An antibody Fv against a DUF433 domain-containing protein

The Fv covers a surface of the DUF433 domain-containing protein made of short helices and the loops around them. One helix presents aromatic and aliphatic side chains, the next carries a cluster of glutamates, and the loops alongside hold a methionine and basic residues. All structures and binding outcomes here come from a prediction model, and none has been measured in an experiment.

Target sequence: MARRSCYAEAVEETMTDQSLLERITAQAEIMDGKPVVRGTRLTVPFLLGLLAHGATVDEILEEYEGLTREDIQACLLFASRSLEQTSFLPSVREAI

Starting Fv: VH: EVQLLESGGDLIQPGGSLRLSCAASGVTLKGRHMSWVRQAPGKGLEWVSIIWKNDQTYYADSVKGRFTISRDNSKNTLYLQMHSLRAEDTAVYYCARGLAPFVLTVWGKGTTVTVSS VL: DIVMTQSPSFLSASVGDRVTITCRASQGNSLLTAWYQQKPGKAPKLLIQAASIRRSGVPSRFSGSGSGTEFTLTISSLQPEDFATYYCQQSYSGLGTFGQGTKVEIK

Predicted complex (target, then binder):
């Protein structure tokens, strides 16, 4: 009988995340080093901004030929990982 | 290929009413942000109205209370109902599709409305 | 009300020149900005969205930069087919606003 360890399953999930994150690149000569989907000039903030304003994944894929669901998943994962290392506090504003 | 085709433009007297139509092909209008943009002769672009994918509507102040944007998903058609038309409403009216409310990625060829006595 | 100011209103330049058109908005968000090209008798065409994102098929000589309150369109080497009127656009309250346009004439 073979006992599949939790270690092997954790490695598979890490490799899946790594394969998604490999879809995101940042190079100084492309969009001033902003994170983009590999092979494009479409930035992670731009694609996430479309989602934030009500675009569905299917609508984005229809509009930008060559993107995949995994590219959008990669944008979300990249942002999630970036936020893990950043404190965010809501702004407190006073009217003038 | 996504195409938008406007119709219903006409010559009409001040105070009249007119309904513009925009037939879409290559995509359904359901779940999309759709807009009307007009251009008076020799002038710039003016965003007249938008219907968001959730059916919320917004209008330029110049047309509020006189124009109504709507769509019929069963006919895949966007409408602009215009009442109390004025000479300054004379323009080419474009139908346009947005991916989110903030960019117009597909434009129709336009239909001409002329309001004069 | 949002005020959009586009400058210059008219521009005359030679083939090969670098051309810059500026748009200023009283309020704005870079994700909600765009640049359009309109040739005589034609509908406008989207060139640049979100201040700097070029649409597929738009030549690389077109570039955009800036923020939601001040942003620019640059044509790095003007070509004869670039004769057109250019419009900036901002959207932030459910409806968009266009600049008044810049007509580019080629000598």
């Amino acid at each position: 009988m073979a006992r599949r360890s939790c270690y092997a399953e954790a490695v598979e999930e890490t490799m899946t995340d790594q394969s998604l994150l490999e879809r995101i690149t940042a190079q100084a000569e492309i969009m001033d080093g902003k994170p983009v989907v590999r092979g494009t000039r479409l930035t992670v903030p731009f694609l996430l901004g479309l989602l934030a304003h009500g675009a569905t994944v299917d609508e984005i894929l229809e509009e930008y030929e060559g993107l995949t669901r995994e590219d959008i998943q990669a944008c979300l994962l990249f942002a999630s990982r970036s936020l893990e290392q950043t404190s965010f506090l809501p702004s407190v504003r006073e009217a003038i | 290929e996504v195409q938008l085709l406007e119709s219903g433009g006409d010559l009409i007297q001040p105070g009249g009413s007119l309904r513009l139509s925009c037939a879409a092909s290559g995509v359904t209008l359901k779940g999309r942000h759709m807009s009307w943009v007009r251009q008076a002769p020799g002038k710039g672009l003016e965003w007249v109205s938008i219907i968001w994918k959730n059916d919320q509507t917004y209008y330029a102040d110049s047309v509020k209370g006189r124009f109504t944007i709507s769509r019929d998903n069963s006919k895949n058609t966007l409408y602009l109902q215009m009442h109390s038309l004025r000479a300054e409403d004379t323009a080419v009216y474009y139908c346009a599709r947005g991916l989110a409310p903030f960019v117009l990625t597909v434009w129709g060829k336009g239909t001409t409305v002329t309001v004069s006595s | 009300d949002i005020v959009m100011t586009q400058s210059p209103s008219f521009l005359s330049a030679s083939v090969g020149d670098r051309v810059t058109i500026t748009c200023r908005a009283s309020q704005g968000n870079s994700l909600l900005t765009a640049w359009y090209q309109q040739k005589p008798g034609k509908a406008p065409k989207l060139l640049i969205q979100a201040a700097s994102i070029r649409r597929s098929g738009v030549p690389s000589r077109f570039s955009g930069s800036g923020s939601g309150t001040e942003f620019t369109l640059t044509i790095s080497s003007l070509q004869p087919e670039d004769f057109a009127t250019y419009y900036c656009q901002q959207s932030y309250s459910g409806l968009g606003t266009f600049g008044q346009g810049t007509k580019v004439e080629i000598k």

Binder residues are marked HC (heavy chain) or LC (light chain) and numbered sequentially along each chain, not by an antibody scheme. Each mutant is built on, and compared with, the baseline, meaning the best design so far.

The first mutant combines HC L99W and LC R55P. HC L99, in CDR-H3, lies among target L50, A55, E59, E63 and Y64, while LC R55, in CDR-L2, forms a salt bridge with target E63. The predicted effect is negative, and the model cannot place the Fv with confidence. Tryptophan may be too large for the leucine's site, and proline removes a charge and constrains the backbone, but the two effects cannot be separated.

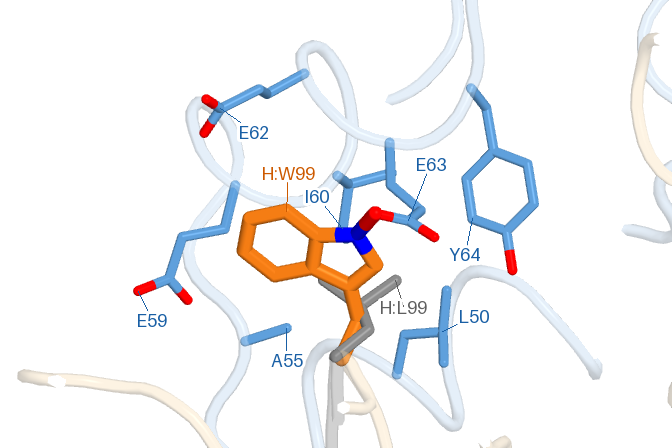
HC L99W beside target L50, A55, E59, E63 and Y64, with the old side chain in gray, the new one in orange and target residues in blue. Dashes in these pictures mark polar contacts in a single prediction; only those that persist from model to model count as bonds in the text.

LC R55D alone reverses the charge of the residue paired with target E63. The mutant scores about level with the baseline and is not adopted. Its binding mode is uncertain, so contacts cannot explain why an acid is tolerated here. The arginine's salt bridge may contribute little.

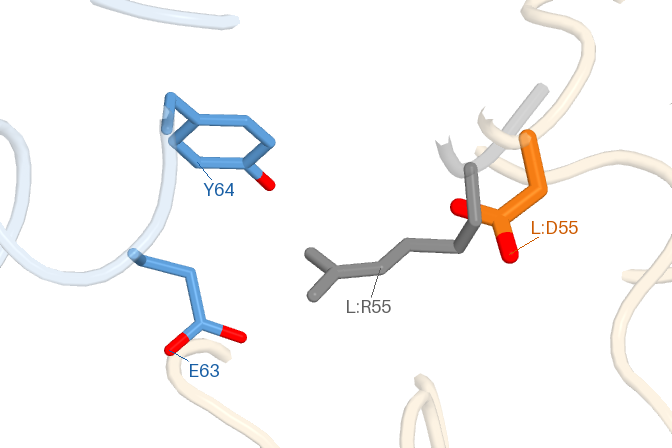
LC R55D with target E63 and Y64.

HC F102N replaces a CDR-H3 ring that rests against target H53. Predicted affinity is essentially unchanged, and the baseline stays. The asparagine makes no lasting contact, while LC Q49 now also leans on target Y64. The ring appears dispensable in this background.

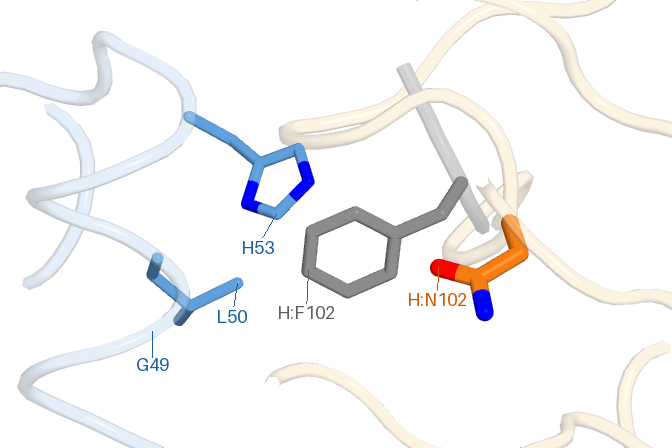
HC F102N near target G49, L50 and H53.

HC T105I alters a CDR-H3 threonine that touches target E63 and hydrogen-bonds to it. This mutant is less likely to bind, by the model, and has no reliable placement. Isoleucine lacks the hydroxyl and adds nonpolar bulk beside a carboxylate, either of which could be the cost.

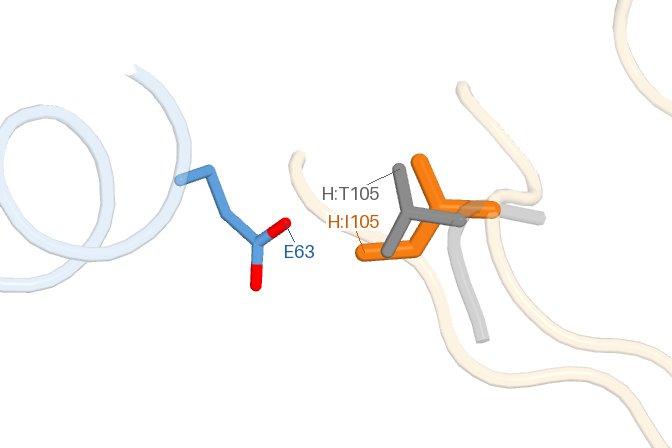
HC T105I next to target E63.

HC W52G and HC A100I come together. The CDR-H2 tryptophan has no consistent target contact, and the CDR-H3 alanine only grazes target L50 and H53. Predicted affinity is higher, and both mutations enter the baseline. HC I100 sits firmly against L50 and H53, and HC G52 remains out of contact. LC L31 also reaches target H53, while HC R32 loses its close packing with target E59. Fuller coverage of the nonpolar helix face is a plausible reason, although removing the tryptophan could matter too.

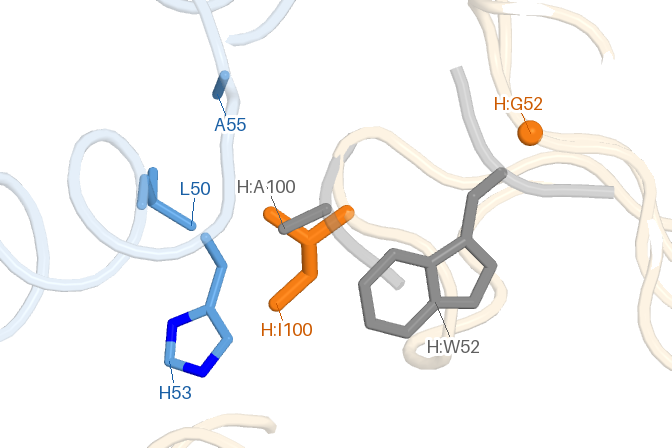
HC A100I and HC W52G, with target L50, H53 and A55.

The next mutant pairs HC L99H with LC I53M. The leucine now nestles among target L50, A55, E59, I60 and E63, and the CDR-L2 isoleucine lies against target F46. The pair is far inferior by the score, with no dependable model of the complex. A polar ring probably suits the leucine's largely hydrophobic site poorly, though the methionine may share the blame.

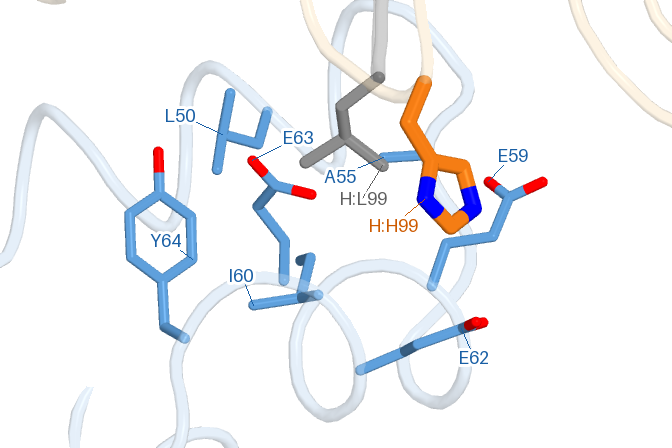
HC L99H among target L50, A55, E59, I60, E63 and Y64.

LC I53D changes only the isoleucine that meets target F46. Predicted affinity is much lower, and the model no longer settles on a binding mode. A short, charged side chain is probably a poor partner for the face of a phenyl ring.

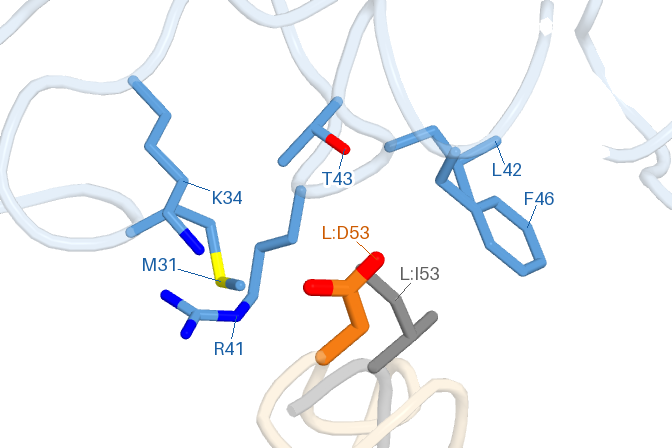
LC I53D with target F46 and nearby M31, K34, R41, L42 and T43.

HC K53R is combined with LC A50Y. The CDR-H2 lysine hydrogen-bonds to the backbone of target G54 and forms a salt bridge with target E59, and the CDR-L2 alanine touches target F46. The predicted effect is negative. HC R53 keeps both interactions, LC Y50 contacts target F46 and G49, and HC T105 moves closer to target E63. However, LC L31 loses its hold on target F46, G49 and H53. The tyrosine may crowd it off the helix, though neither mutation is tested alone.

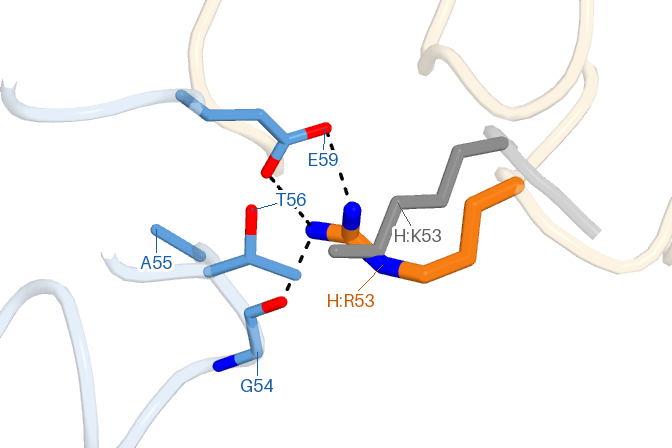
HC K53R with target G54, A55, T56 and E59.

HC T105N puts an amide in place of the hydroxyl that hydrogen-bonds to target E63. By the score, the mutant is inferior. The asparagine still makes that bond, so the contacts do not explain the drop. Since isoleucine also loses ground here, threonine's particular size and shape may count as well as its polarity.

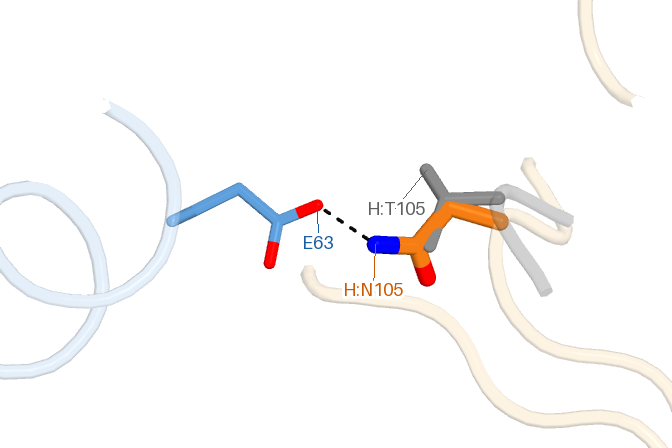
HC T105N beside target E63.

LC S52D changes a CDR-L2 serine that only brushes target M31 and K34. The model finds this mutant more likely to bind, and it becomes the baseline. The aspartate forms a salt bridge with K34 and rests against M31, and HC R32 regains its packing with target E59. Charge complementarity is the likely reason: this acid faces a lysine, whereas the adjacent LC position 53 faces an aromatic ring.

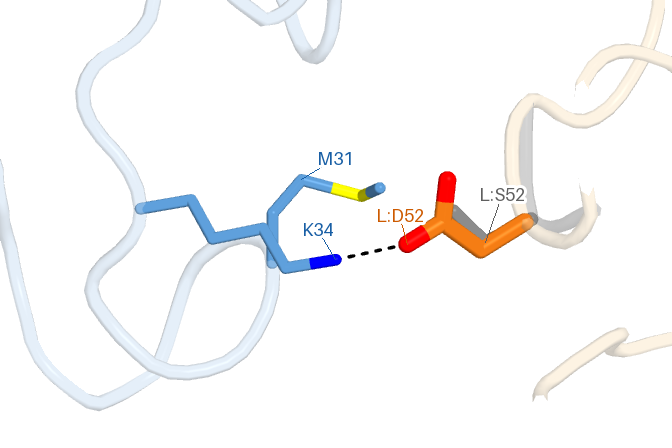
LC S52D with target M31 and K34.

HC R32K is tried with LC I53M. The CDR-H1 arginine lies along target E59 and forms salt bridges with it and with E62, while the isoleucine contacts target F46. Predicted affinity is lower. The lysine hardly reaches E59 and makes neither bridge. The methionine spreads over target L42, T43 and F46, and LC Q49 loses its hydrogen bond to target Y64. Arginine's broad guanidinium group may span the glutamates better, but either mutation could be responsible.

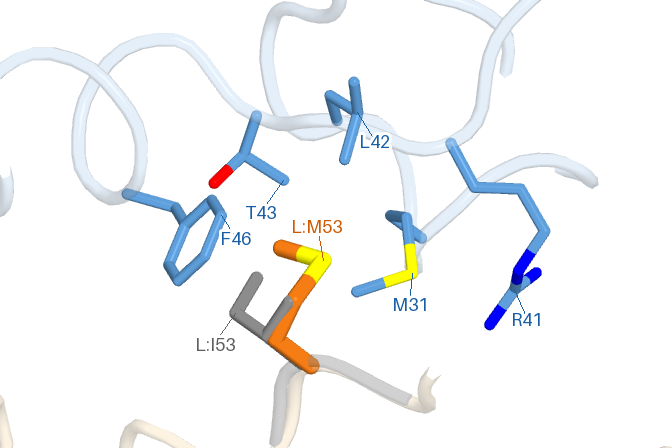
LC I53M with target M31, R41, L42, T43 and F46, the previous binder being overlaid on the new pose.

HC G31D and HC I100F change a CDR-H1 glycine at the fringe of target E59 and the isoleucine covering target L50 and H53. The mutant is less likely to bind, by the model. HC D31 stays marginal to E59, and HC F100 only skims H53. HC F102 takes over contact with L50 and H53 and HC R97 gains a salt bridge to target E62, but HC L99 loses target A55 and I60. The larger ring may rearrange CDR-H3, and the added acid may be repelled by the glutamates.

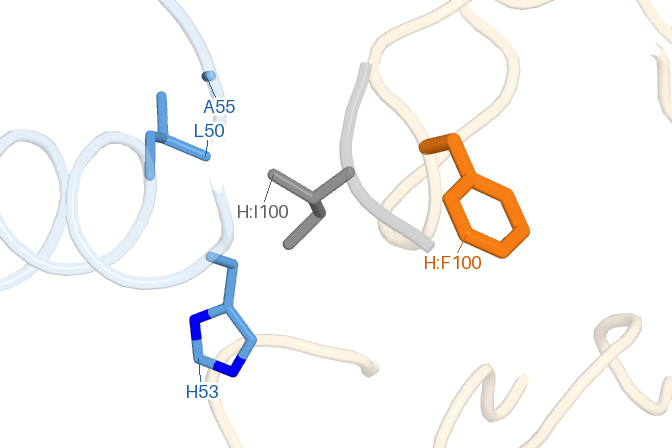
HC I100F near target L50, H53 and A55.

HC R32A and LC L31V shorten the arginine paired with target E59 and E62 and the CDR-L1 leucine lying over target F46, G49 and H53. The predicted effect is strongly negative, and the Fv's position becomes uncertain. Alanine cannot form salt bridges and valine may fall short of the helix, so both are plausible causes.

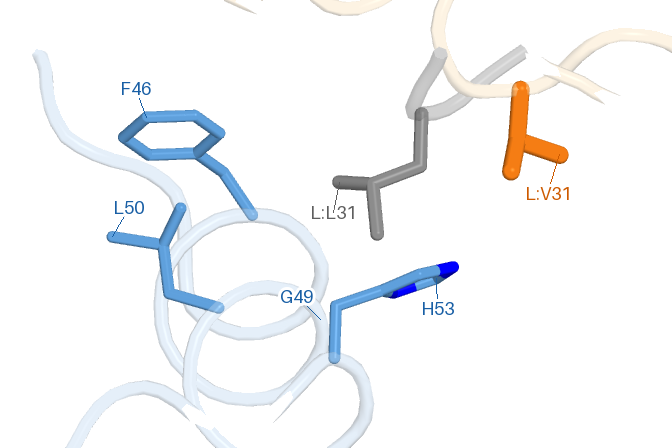
LC L31V overlaid on the baseline's pose, with target F46, G49, L50 and H53.

HC R32F with HC T105I replaces the same arginine and the threonine, which in this baseline is only just in contact with target E63. The combination is much inferior by the score and yields no trustworthy complex. Both mutations put nonpolar groups beside the acidic cluster. HC T105I is already unfavorable alone in the starting design, so the phenylalanine's share is unknown.

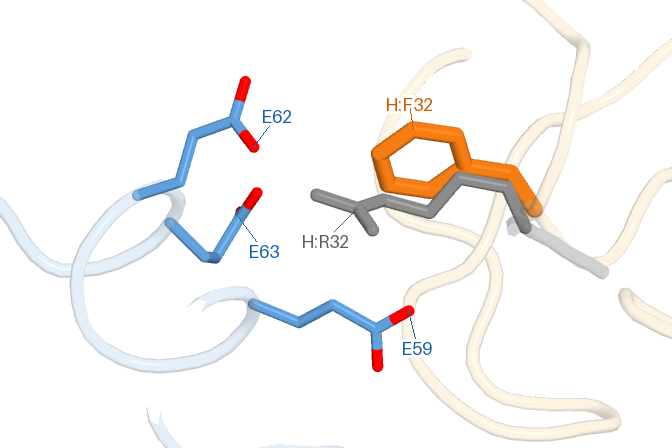
HC R32F with target E59, E62 and E63.

HC L99N swaps the leucine among target L50, A55, E59, I60 and E63 for a polar residue of similar size. Predicted affinity is far lower, and the model cannot position the Fv reliably. This single change suggests that the site needs hydrophobic character. Together with the tryptophan and histidine mutants, it points to a compact aliphatic side chain.

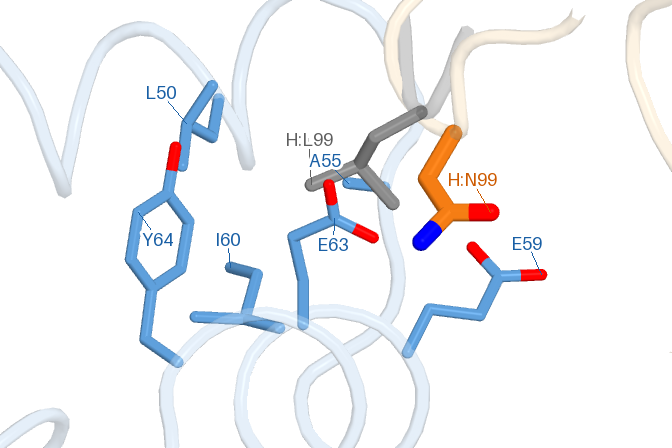
HC L99N overlaid on the baseline's pose, with target L50, A55, E59, I60, E63 and Y64.

LC L31F is paired with LC S93G. The leucine covers target F46, G49 and H53, and the CDR-L3 serine has no persistent contact. The predicted effect is positive, and both mutations are kept. LC F31 retains the leucine's partners and adds target L50, while LC G93 stays clear of the target. A flat ring probably fits well over the space left by target G49, though an indirect contribution from LC S93G cannot be excluded.

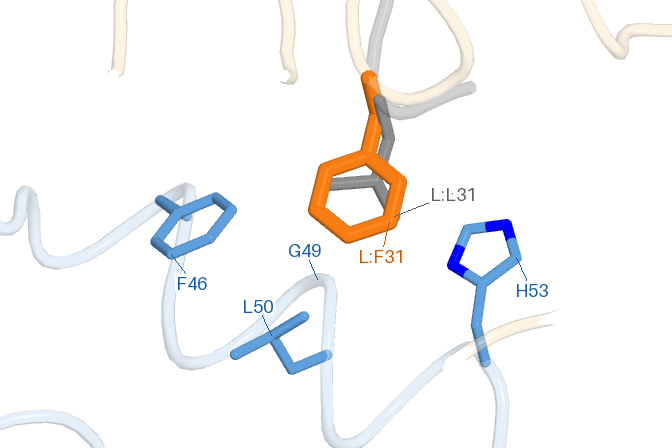
LC L31F with target F46, G49, L50 and H53.

This mutant is the best design overall, carrying HC W52G and A100I and LC L31F, S52D and S93G. It is far superior to the starting Fv by the score, and its predicted interface is of moderate confidence.

Final Fv: VH: EVQLLESGGDLIQPGGSLRLSCAASGVTLKGRHMSWVRQAPGKGLEWVSIIGKNDQTYYADSVKGRFTISRDNSKNTLYLQMHSLRAEDTAVYYCARGLIPFVLTVWGKGTTVTVSS VL: DIVMTQSPSFLSASVGDRVTITCRASQGNSFLTAWYQQKPGKAPKLLIQAADIRRSGVPSRFSGSGSGTEFTLTISSLQPEDFATYYCQQSYGGLGTFGQGTKVEIK

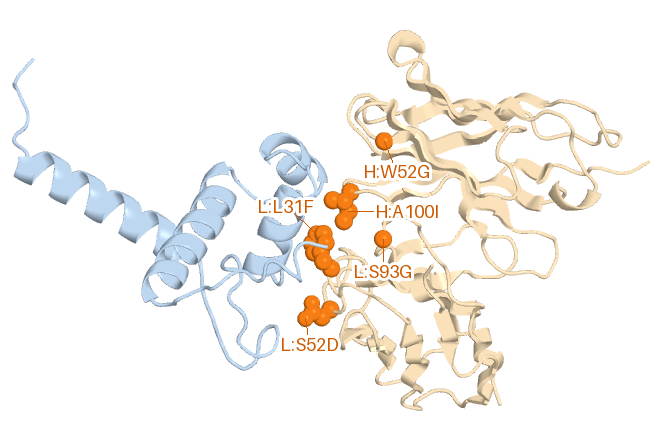
The whole final complex, with the target in pale blue, the Fv in pale orange and side chains that differ from the start as orange spheres.

For this target, the predictions favor nonpolar coverage of the helix bearing F46, G49, L50 and H53, with phenylalanine at LC 31 and isoleucine at HC 100 and LC 53. They also favor leucine at HC 99, reaching target L50, A55 and I60. Around that core they favor matched charges: arginine at HC 32 toward the target's E59, E62 and E63 cluster, aspartate at LC 52 toward target K34, and the small polar threonine at HC 105 beside target E63. HC K53, HC R97 and LC Q49 supply further polar contacts but are never mutated on their own, while HC F102 and LC R55 seem less important in the starting design.

The clearest things to avoid are a polar residue at HC 99, an acid at LC 53, and isoleucine or asparagine at HC 105. On the weaker evidence of paired mutations, the predictions also disfavor replacing HC R32, shortening LC 31, and placing large rings at HC 99, HC 100 or LC 50.